# Mutating a helical minibinder against a PTS IIA subunit

The starting design was a 70-residue minibinder that laid two helices against a helical face of its target, subunit IIA of a PTS lactose/cellobiose transporter from Erysipelotrichaceae.

Target sequence: MEALENVSFQIISYAGSAKAKCYEALQAVKAGDFEKAELLLKEGQELFIEAHKVHTQLIQKEANNEAVTPTLLLIHAEDQLMNAEISREYLLEIIALQKEVAQLKKEK

Starting binder: SSRRERLPDASTRIGEQQEAANRVLERYLERRAAGGGEPDPEADARTARELFEIDRKTEQAERDFFEALR

The predicted pose of the binder on its target:
Amino acid sequence: MEALENVSFQIISYAGSAKAKCYEALQAVKAGDFEKAELLLKEGQELFIEAHKVHTQLIQKEANNEAVTPTLLLIHAEDQLMNAEISREYLLEIIALQKEVAQLKKEK
Amino acid sequence: SSRRERLPDASTRIGEQQEAANRVLERYLERRAAGGGEPDPEADARTARELFEIDRKTEQAERDFFEALR
């Protein structure tokens, strides 16, 4: 069904793009470009918000008794969203640690 | 690539694979619209294979990223 396939593709696109921004932000931190990293994390956050908005459409359909028949594409979209969310949480922690290490190296 | 280029190279590859996935998805939606929504099993199988290969390349780029981060 076009609507379900469209929603699934949007989730994959937004979630994957958000995860890519988080990786790029960590690379920017390692290069010492903290302003670029903050911009990339903000862009990643906005993309995650879009992914969750789209995902909420599916939840709302189920709550309104418009049952959704799962497809492999939808199942893949769900695992990509979770992968991106967990990756973001870990990458944010690594970024925070890398910033602290960089600061400590300046103080020594 | 050199030691100092491995991290930015891996980061770039992760982004490139996501852009590739977006293009595959856009083509799929355009094909479905142009065909009036009729299934095309051979083209759908090609789409699935493309996404699977993109996933594999993304996973490798993520492994290379963390190896380079060390």

The binder's first helix ran along the target from Lys30 to Glu5, while its second reached target Lys19, Tyr23, Leu26, Lys30 and His76. All structures and effects described here are a model's predictions, plausible but unverified by experiment. Each trial was compared with the parent, the best design up to that point.

## Trial 1: F65N

Binder Phe65, on the second helix, rested against target Tyr23 and Leu26. In this model, F65N appeared to leave the binder far worse at binding, and the parent was kept. No reliable pose emerged, possibly because a small polar amide could not cover the hydrophobic patch as the ring had.

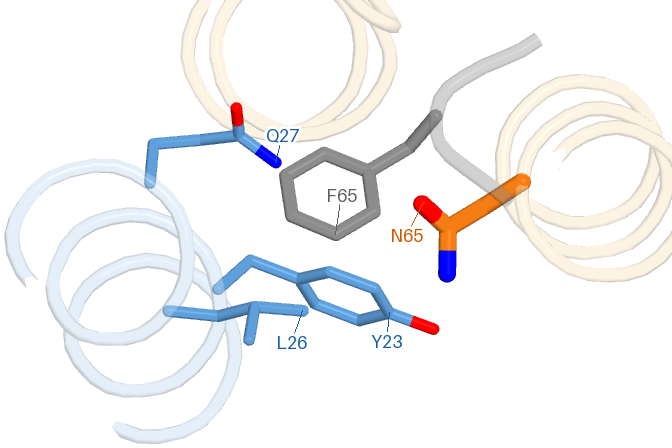
F65N near target Tyr23, Leu26 and Gln27, with the old side chain gray, the new one orange and target residues blue. Only one of the repeated predictions is pictured each time, with dashes for its possible hydrogen bonds; the description keeps to bonds found in a majority of the models.

## Trial 2: P8A

Binder Pro8, early in the first helix, touched target Gln27. With P8A, the binder was predicted to grip about as well as before, so the parent stayed. Alanine also reached Gln27, suggesting that this contact did not need the proline ring.

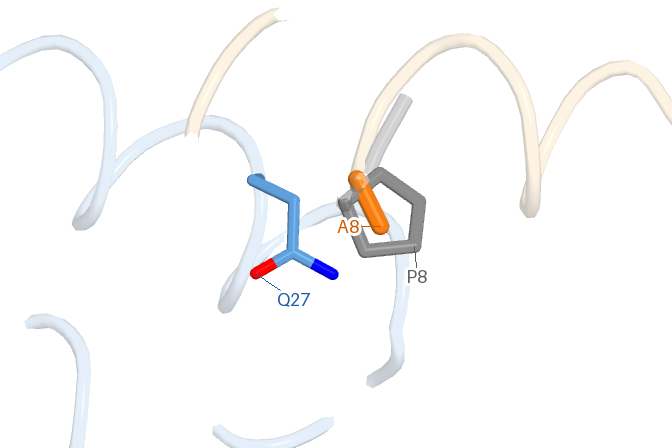
P8A beside target Gln27.

## Trial 3: L7I and S11P

Binder Leu7 lay against target Gln27 and Lys30, and binder Ser11 shared the Gln27 contact. The double mutant was computed to bind far more weakly than the parent and was dropped. The model could not place it with confidence. Proline may have disturbed the helix, though the branched isoleucine could also have contributed.

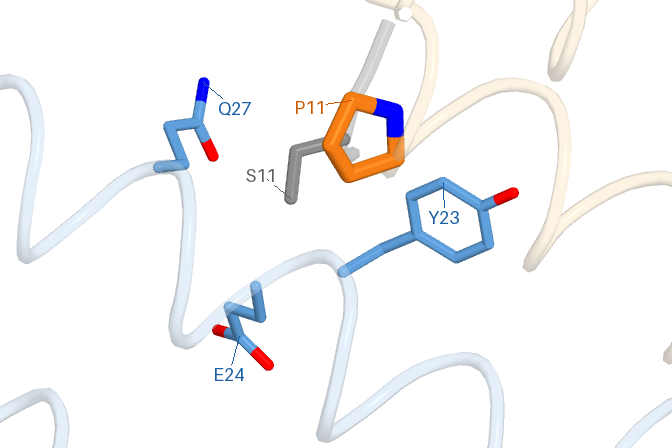
S11P near target Tyr23, Glu24 and Gln27.

## Trial 4: L25F and D55R

Binder Leu25 contacted target Phe9, while Asp55, on the binder's second helix, hydrogen-bonded to target His76. Together, L25F and D55R were predicted to give much weaker binding, leaving the parent in place. No dependable pose was found. Crowding by the larger ring and replacement of an acid with a long cation were both plausible causes.

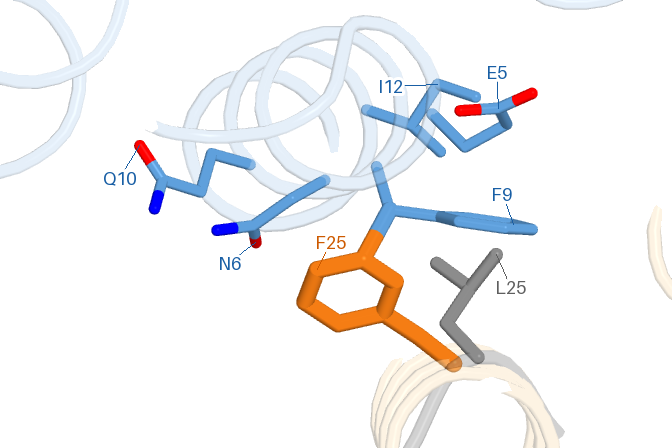
L25F near target Glu5, Phe9 and Ile12.

## Trial 5: L25I and Y28L

Binder Leu25 and Tyr28, a turn apart on the first helix, both met target Phe9. The tyrosine also touched and hydrogen-bonded to target Glu5. Predicted affinity after L25I and Y28L stood far above the parent's, and this variant became the new parent.

Binder Ile25 reached target Ile12 and Ser13 as well as Phe9, while binder Leu28 kept only Phe9. Binder Arg32 exchanged its salt bridge with target Glu5 for a hydrogen bond to Asn6, and binder Asp44 came against Glu5. The aliphatic pair may have fitted better around the target's ring, but neither mutation could be credited alone.

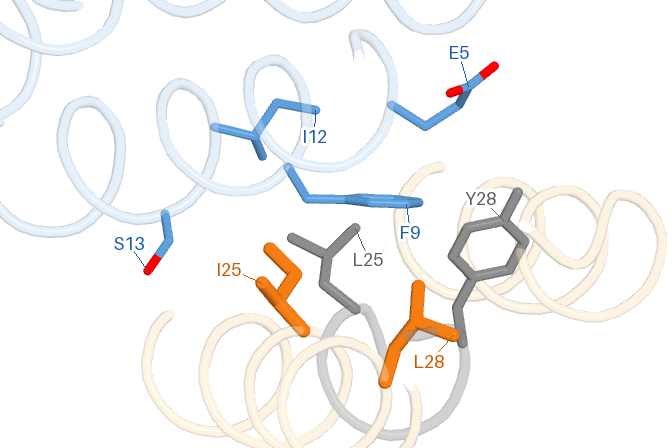
L25I and Y28L with target Glu5, Phe9, Ile12 and Ser13.

## Trial 6: D44G

Binder Asp44, on the second helix, touched target Phe9 and Glu5, bringing two negative charges close. D44G appeared to make the modelled binder far worse at binding and was discarded. Glycine made no lasting target contact, and binder Ile25 lost target Ile12. Lost packing or a more flexible helix probably outweighed any relief from repulsion.

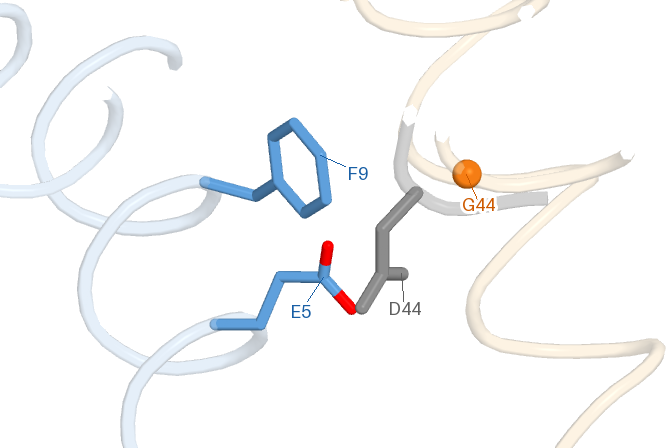
D44G near target Glu5 and Phe9.

## Trial 7: S11T and I14M

Binder Ser11 touched target Gln27, and binder Ile14 sat on target Ala20 and Tyr23. With S11T and I14M, the predicted grip was far worse, so the parent remained.

Threonine added target Glu24, but methionine kept only Tyr23. Contacts from binder Asp44 to target Glu5 and binder Phe52 to target His76 also disappeared. Either mutation might have shifted how the binder sat.

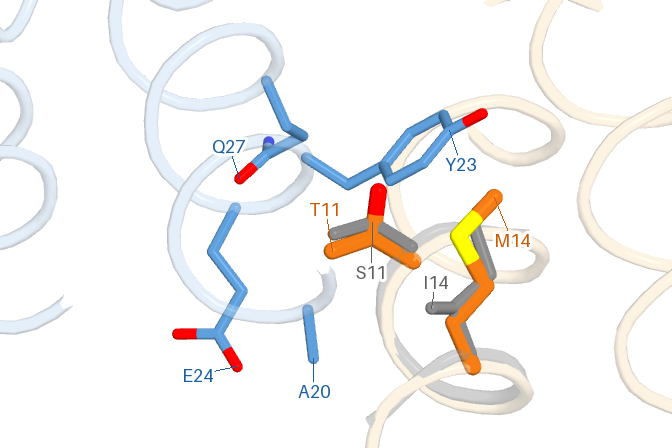
S11T and I14M with target Ala20, Tyr23, Glu24 and Gln27.

## Trial 8: P8H and E62W

Binder Pro8 only grazed target Gln27 in this parent, while binder Glu62 formed a salt bridge with target Lys19 and leaned on Tyr23. The variant was predicted to bind far more weakly and was set aside. Its pose was uncertain. Tryptophan removed the complementary charge and added bulk, a plausible cause, although the histidine could not be excluded.

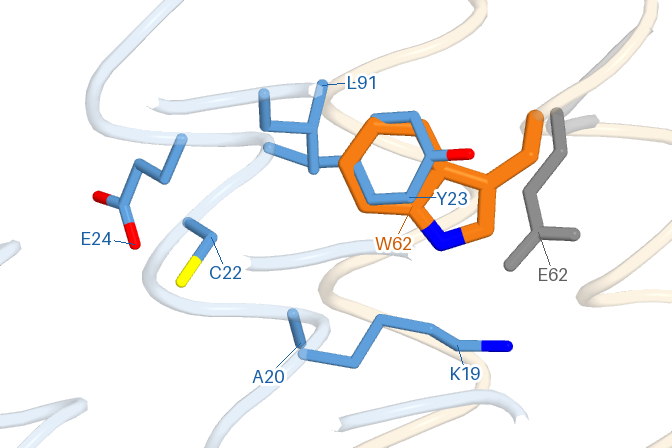
E62W laid onto the earlier design's pose, near target Lys19, Tyr23 and Leu91.

## Trial 9: Q18A and L69A

Binder Gln18 covered target Gly16, Ser17 and Ala20, and binder Leu69 met target Lys30. Shortening both to alanine was expected to give much weaker binding, and neither mutation was kept. No convincing complex resulted, perhaps because methyl groups were too short to reach these surfaces.

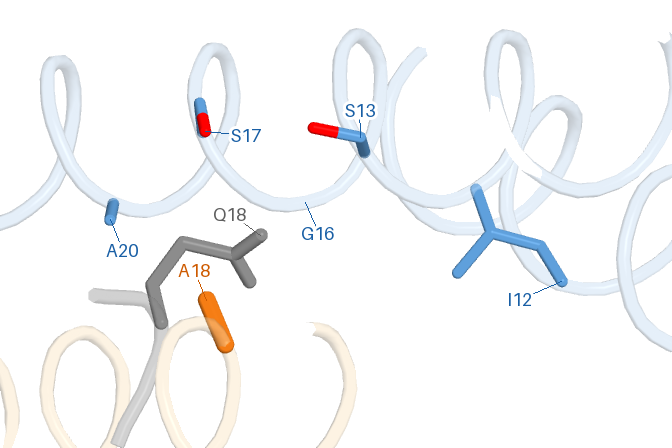
Q18A near target Gly16, Ser17 and Ala20.

## Trial 10: I25P

Binder Ile25 contacted target Phe9, Ile12 and Ser13. Modelled affinity after I25P stood above the parent's, and the mutation was carried forward.

Proline retained only Phe9. Binder Val24 joined it there, binder Leu29 moved from target Asn6 to Met1, and binder Arg32 left Asn6 to regain its salt bridge with target Glu5. Binder Asp44 lost contact with Glu5. Proline usually strains a helix, but here it may have allowed a favorable repositioning.

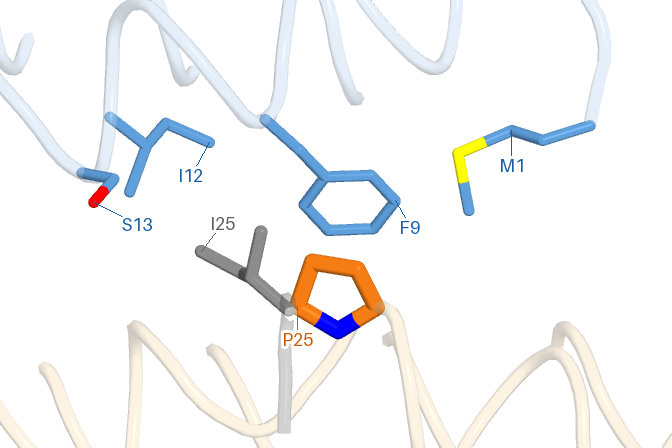
I25P with target Met1, Phe9, Ile12 and Ser13.

## Trial 11: S11P and F65H

Binder Ser11 still met target Gln27, and binder Phe65 covered target Tyr23 and Leu26. In the model, S11P with F65H left the binder far worse at binding, and the parent stood. There was no trustworthy pose. A disturbed helix or a smaller, more polar ring could each have been responsible, echoing trials 3 and 1.

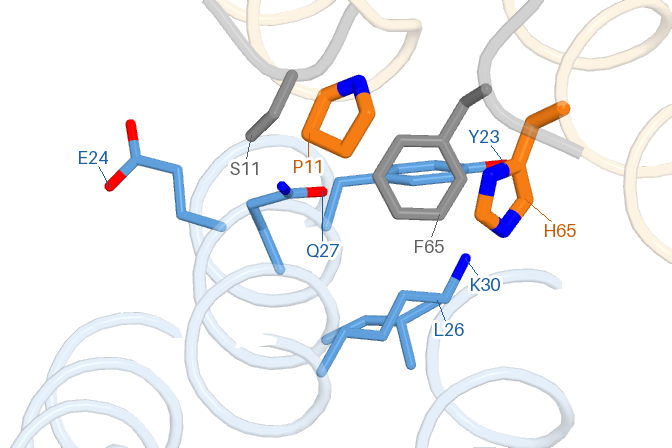
F65H and S11P near target Tyr23, Leu26 and Gln27.

## Trial 12: P8A and R63A

Binder Pro8 touched target Gln27, whereas binder Arg63 had no persistent target contact. With P8A and R63A, the computed grip was about the same, and the parent was retained. Binder Ala8 kept the contact and Ala63 gained none, which probably explained the tie.

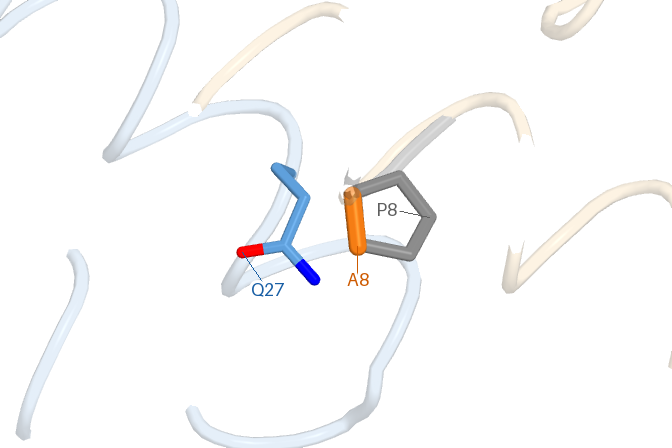
P8A next to target Gln27.

## Trial 13: L29M

Binder Leu29 rested on target Met1, a loop residue. The L29M variant was predicted to bind about as strongly as the parent and was not adopted. Methionine kept that contact, and binder Phe65 additionally touched target Gln27. Either hydrophobic side chain seemed adequate here.

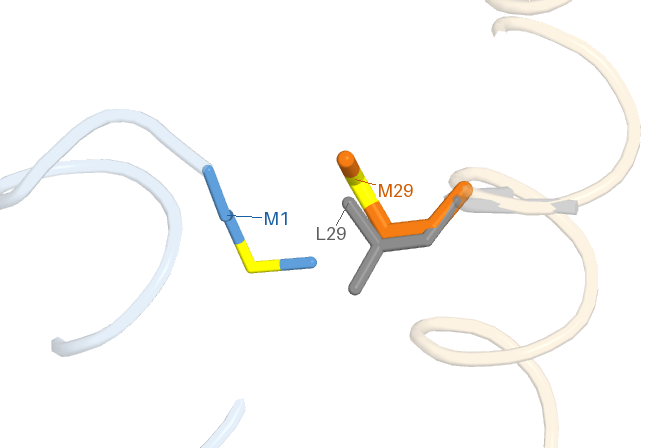
L29M beside target Met1.

## Trial 14: S11T and G15N

Binder Ser11 lay against target Gln27, and binder Gly15 just brushed target Ala20. S11T with G15N was predicted to give neither stronger nor weaker binding, so the parent stayed.

Both new side chains touched target Glu24, and threonine also hydrogen-bonded to Gln27. Such polar contacts may only have repaid the cost of displacing water. The result hinted that I14M caused the loss in trial 7, though the parents differed.

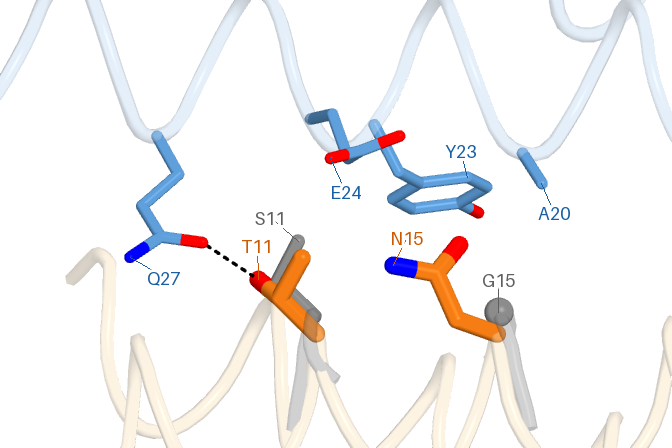
S11T and G15N with target Ala20, Tyr23, Glu24 and Gln27.

## Trial 15: A21V

Binder Ala21, on the first helix, made no consistent target contact. Predicted affinity after A21V stood roughly level with that of the parent, which was kept. Valine skimmed target Ile12, binder Gln18 gained a hydrogen bond to the backbone of target Ser13, and binder Phe65 reached target Gln27. These additions were apparently too marginal to matter.

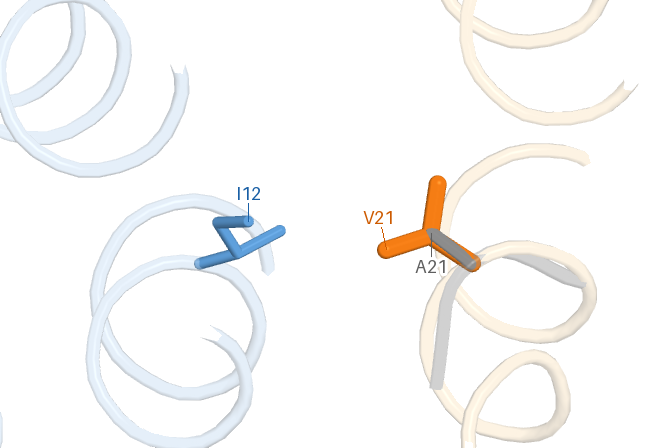
A21V near target Ile12.

## Trial 16: P8A

P8A was tried alone on the current parent, whose Pro8 touched target Gln27. The modelled binder appeared no better or worse at binding, so proline stayed. Alanine again preserved the contact, suggesting that either small residue served.

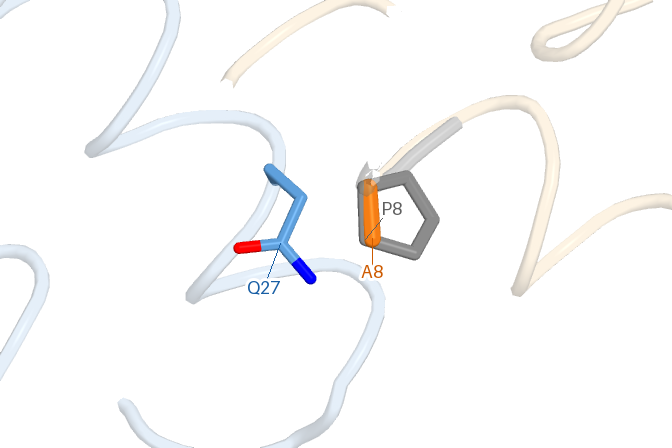
P8A with target Gln27.

## Trial 17: L7I and N22E

Binder Leu7 contacted target Gln27 and Lys30, while binder Asn22 rested on target Ser13 and hydrogen-bonded to it and Ser17. With L7I and N22E, the binder was expected to grip far worse, and both were dropped.

No clear pose emerged. Glutamate, longer and unable to donate a side-chain hydrogen bond, may have suited the serines poorly. However, L7I also featured in the loss in trial 3 and was never tested alone.

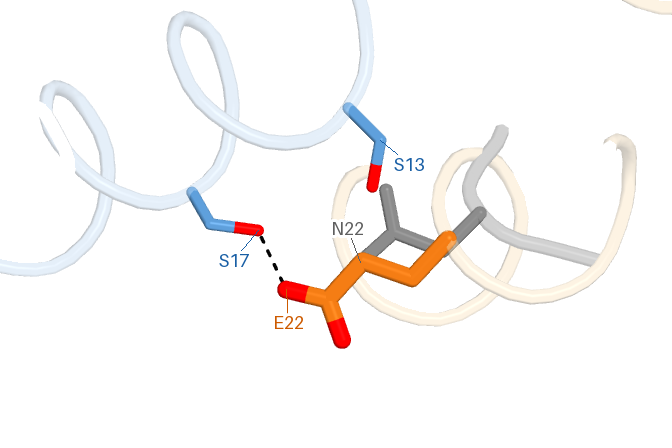
N22E near target Ser13 and Ser17.

## The resulting design and what the target favored

The best design came from trial 10. It differed from the start by L25P and Y28L and was predicted to bind far better, with a confidently modelled interface.

Final binder: SSRRERLPDASTRIGEQQEAANRVPERLLERRAAGGGEPDPEADARTARELFEIDRKTEQAERDFFEALR

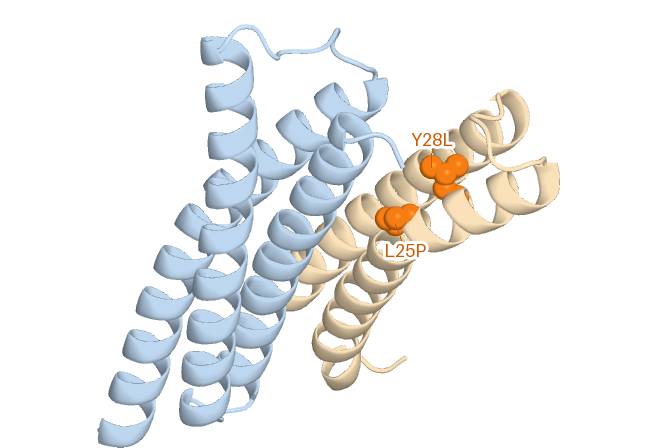
The final complex, with the target pale blue, the binder pale orange and side chains that differ from the start as orange spheres.

The predictions favored compact, nonaromatic hydrophobic residues around target Phe9, supplied by binder Val24, Pro25 and Leu28. Around target Ala20, Tyr23 and Leu26, they favored keeping binder Ile14 and especially aromatic Phe65, with Leu7 and Leu69 nearby against target Lys30. The best model also paired binder Gln18 with the backbone of target Ile12, and binder Asn22 with the target serines. Charged binder residues Arg32, Asp55 and Glu62 met target Glu5, His76 and Lys19, respectively, though none of these pairings was tested in isolation.

Binder positions 8, 21, 29 and 63 tolerated alanine or conservative mutations without predicted gain. The clearest things to avoid were a small polar residue at 65 and glycine at 44. Paired mutations cautioned, less directly, against proline at 11, trimming 18 and 69, and placing bulky residues at 25, 55 or 62.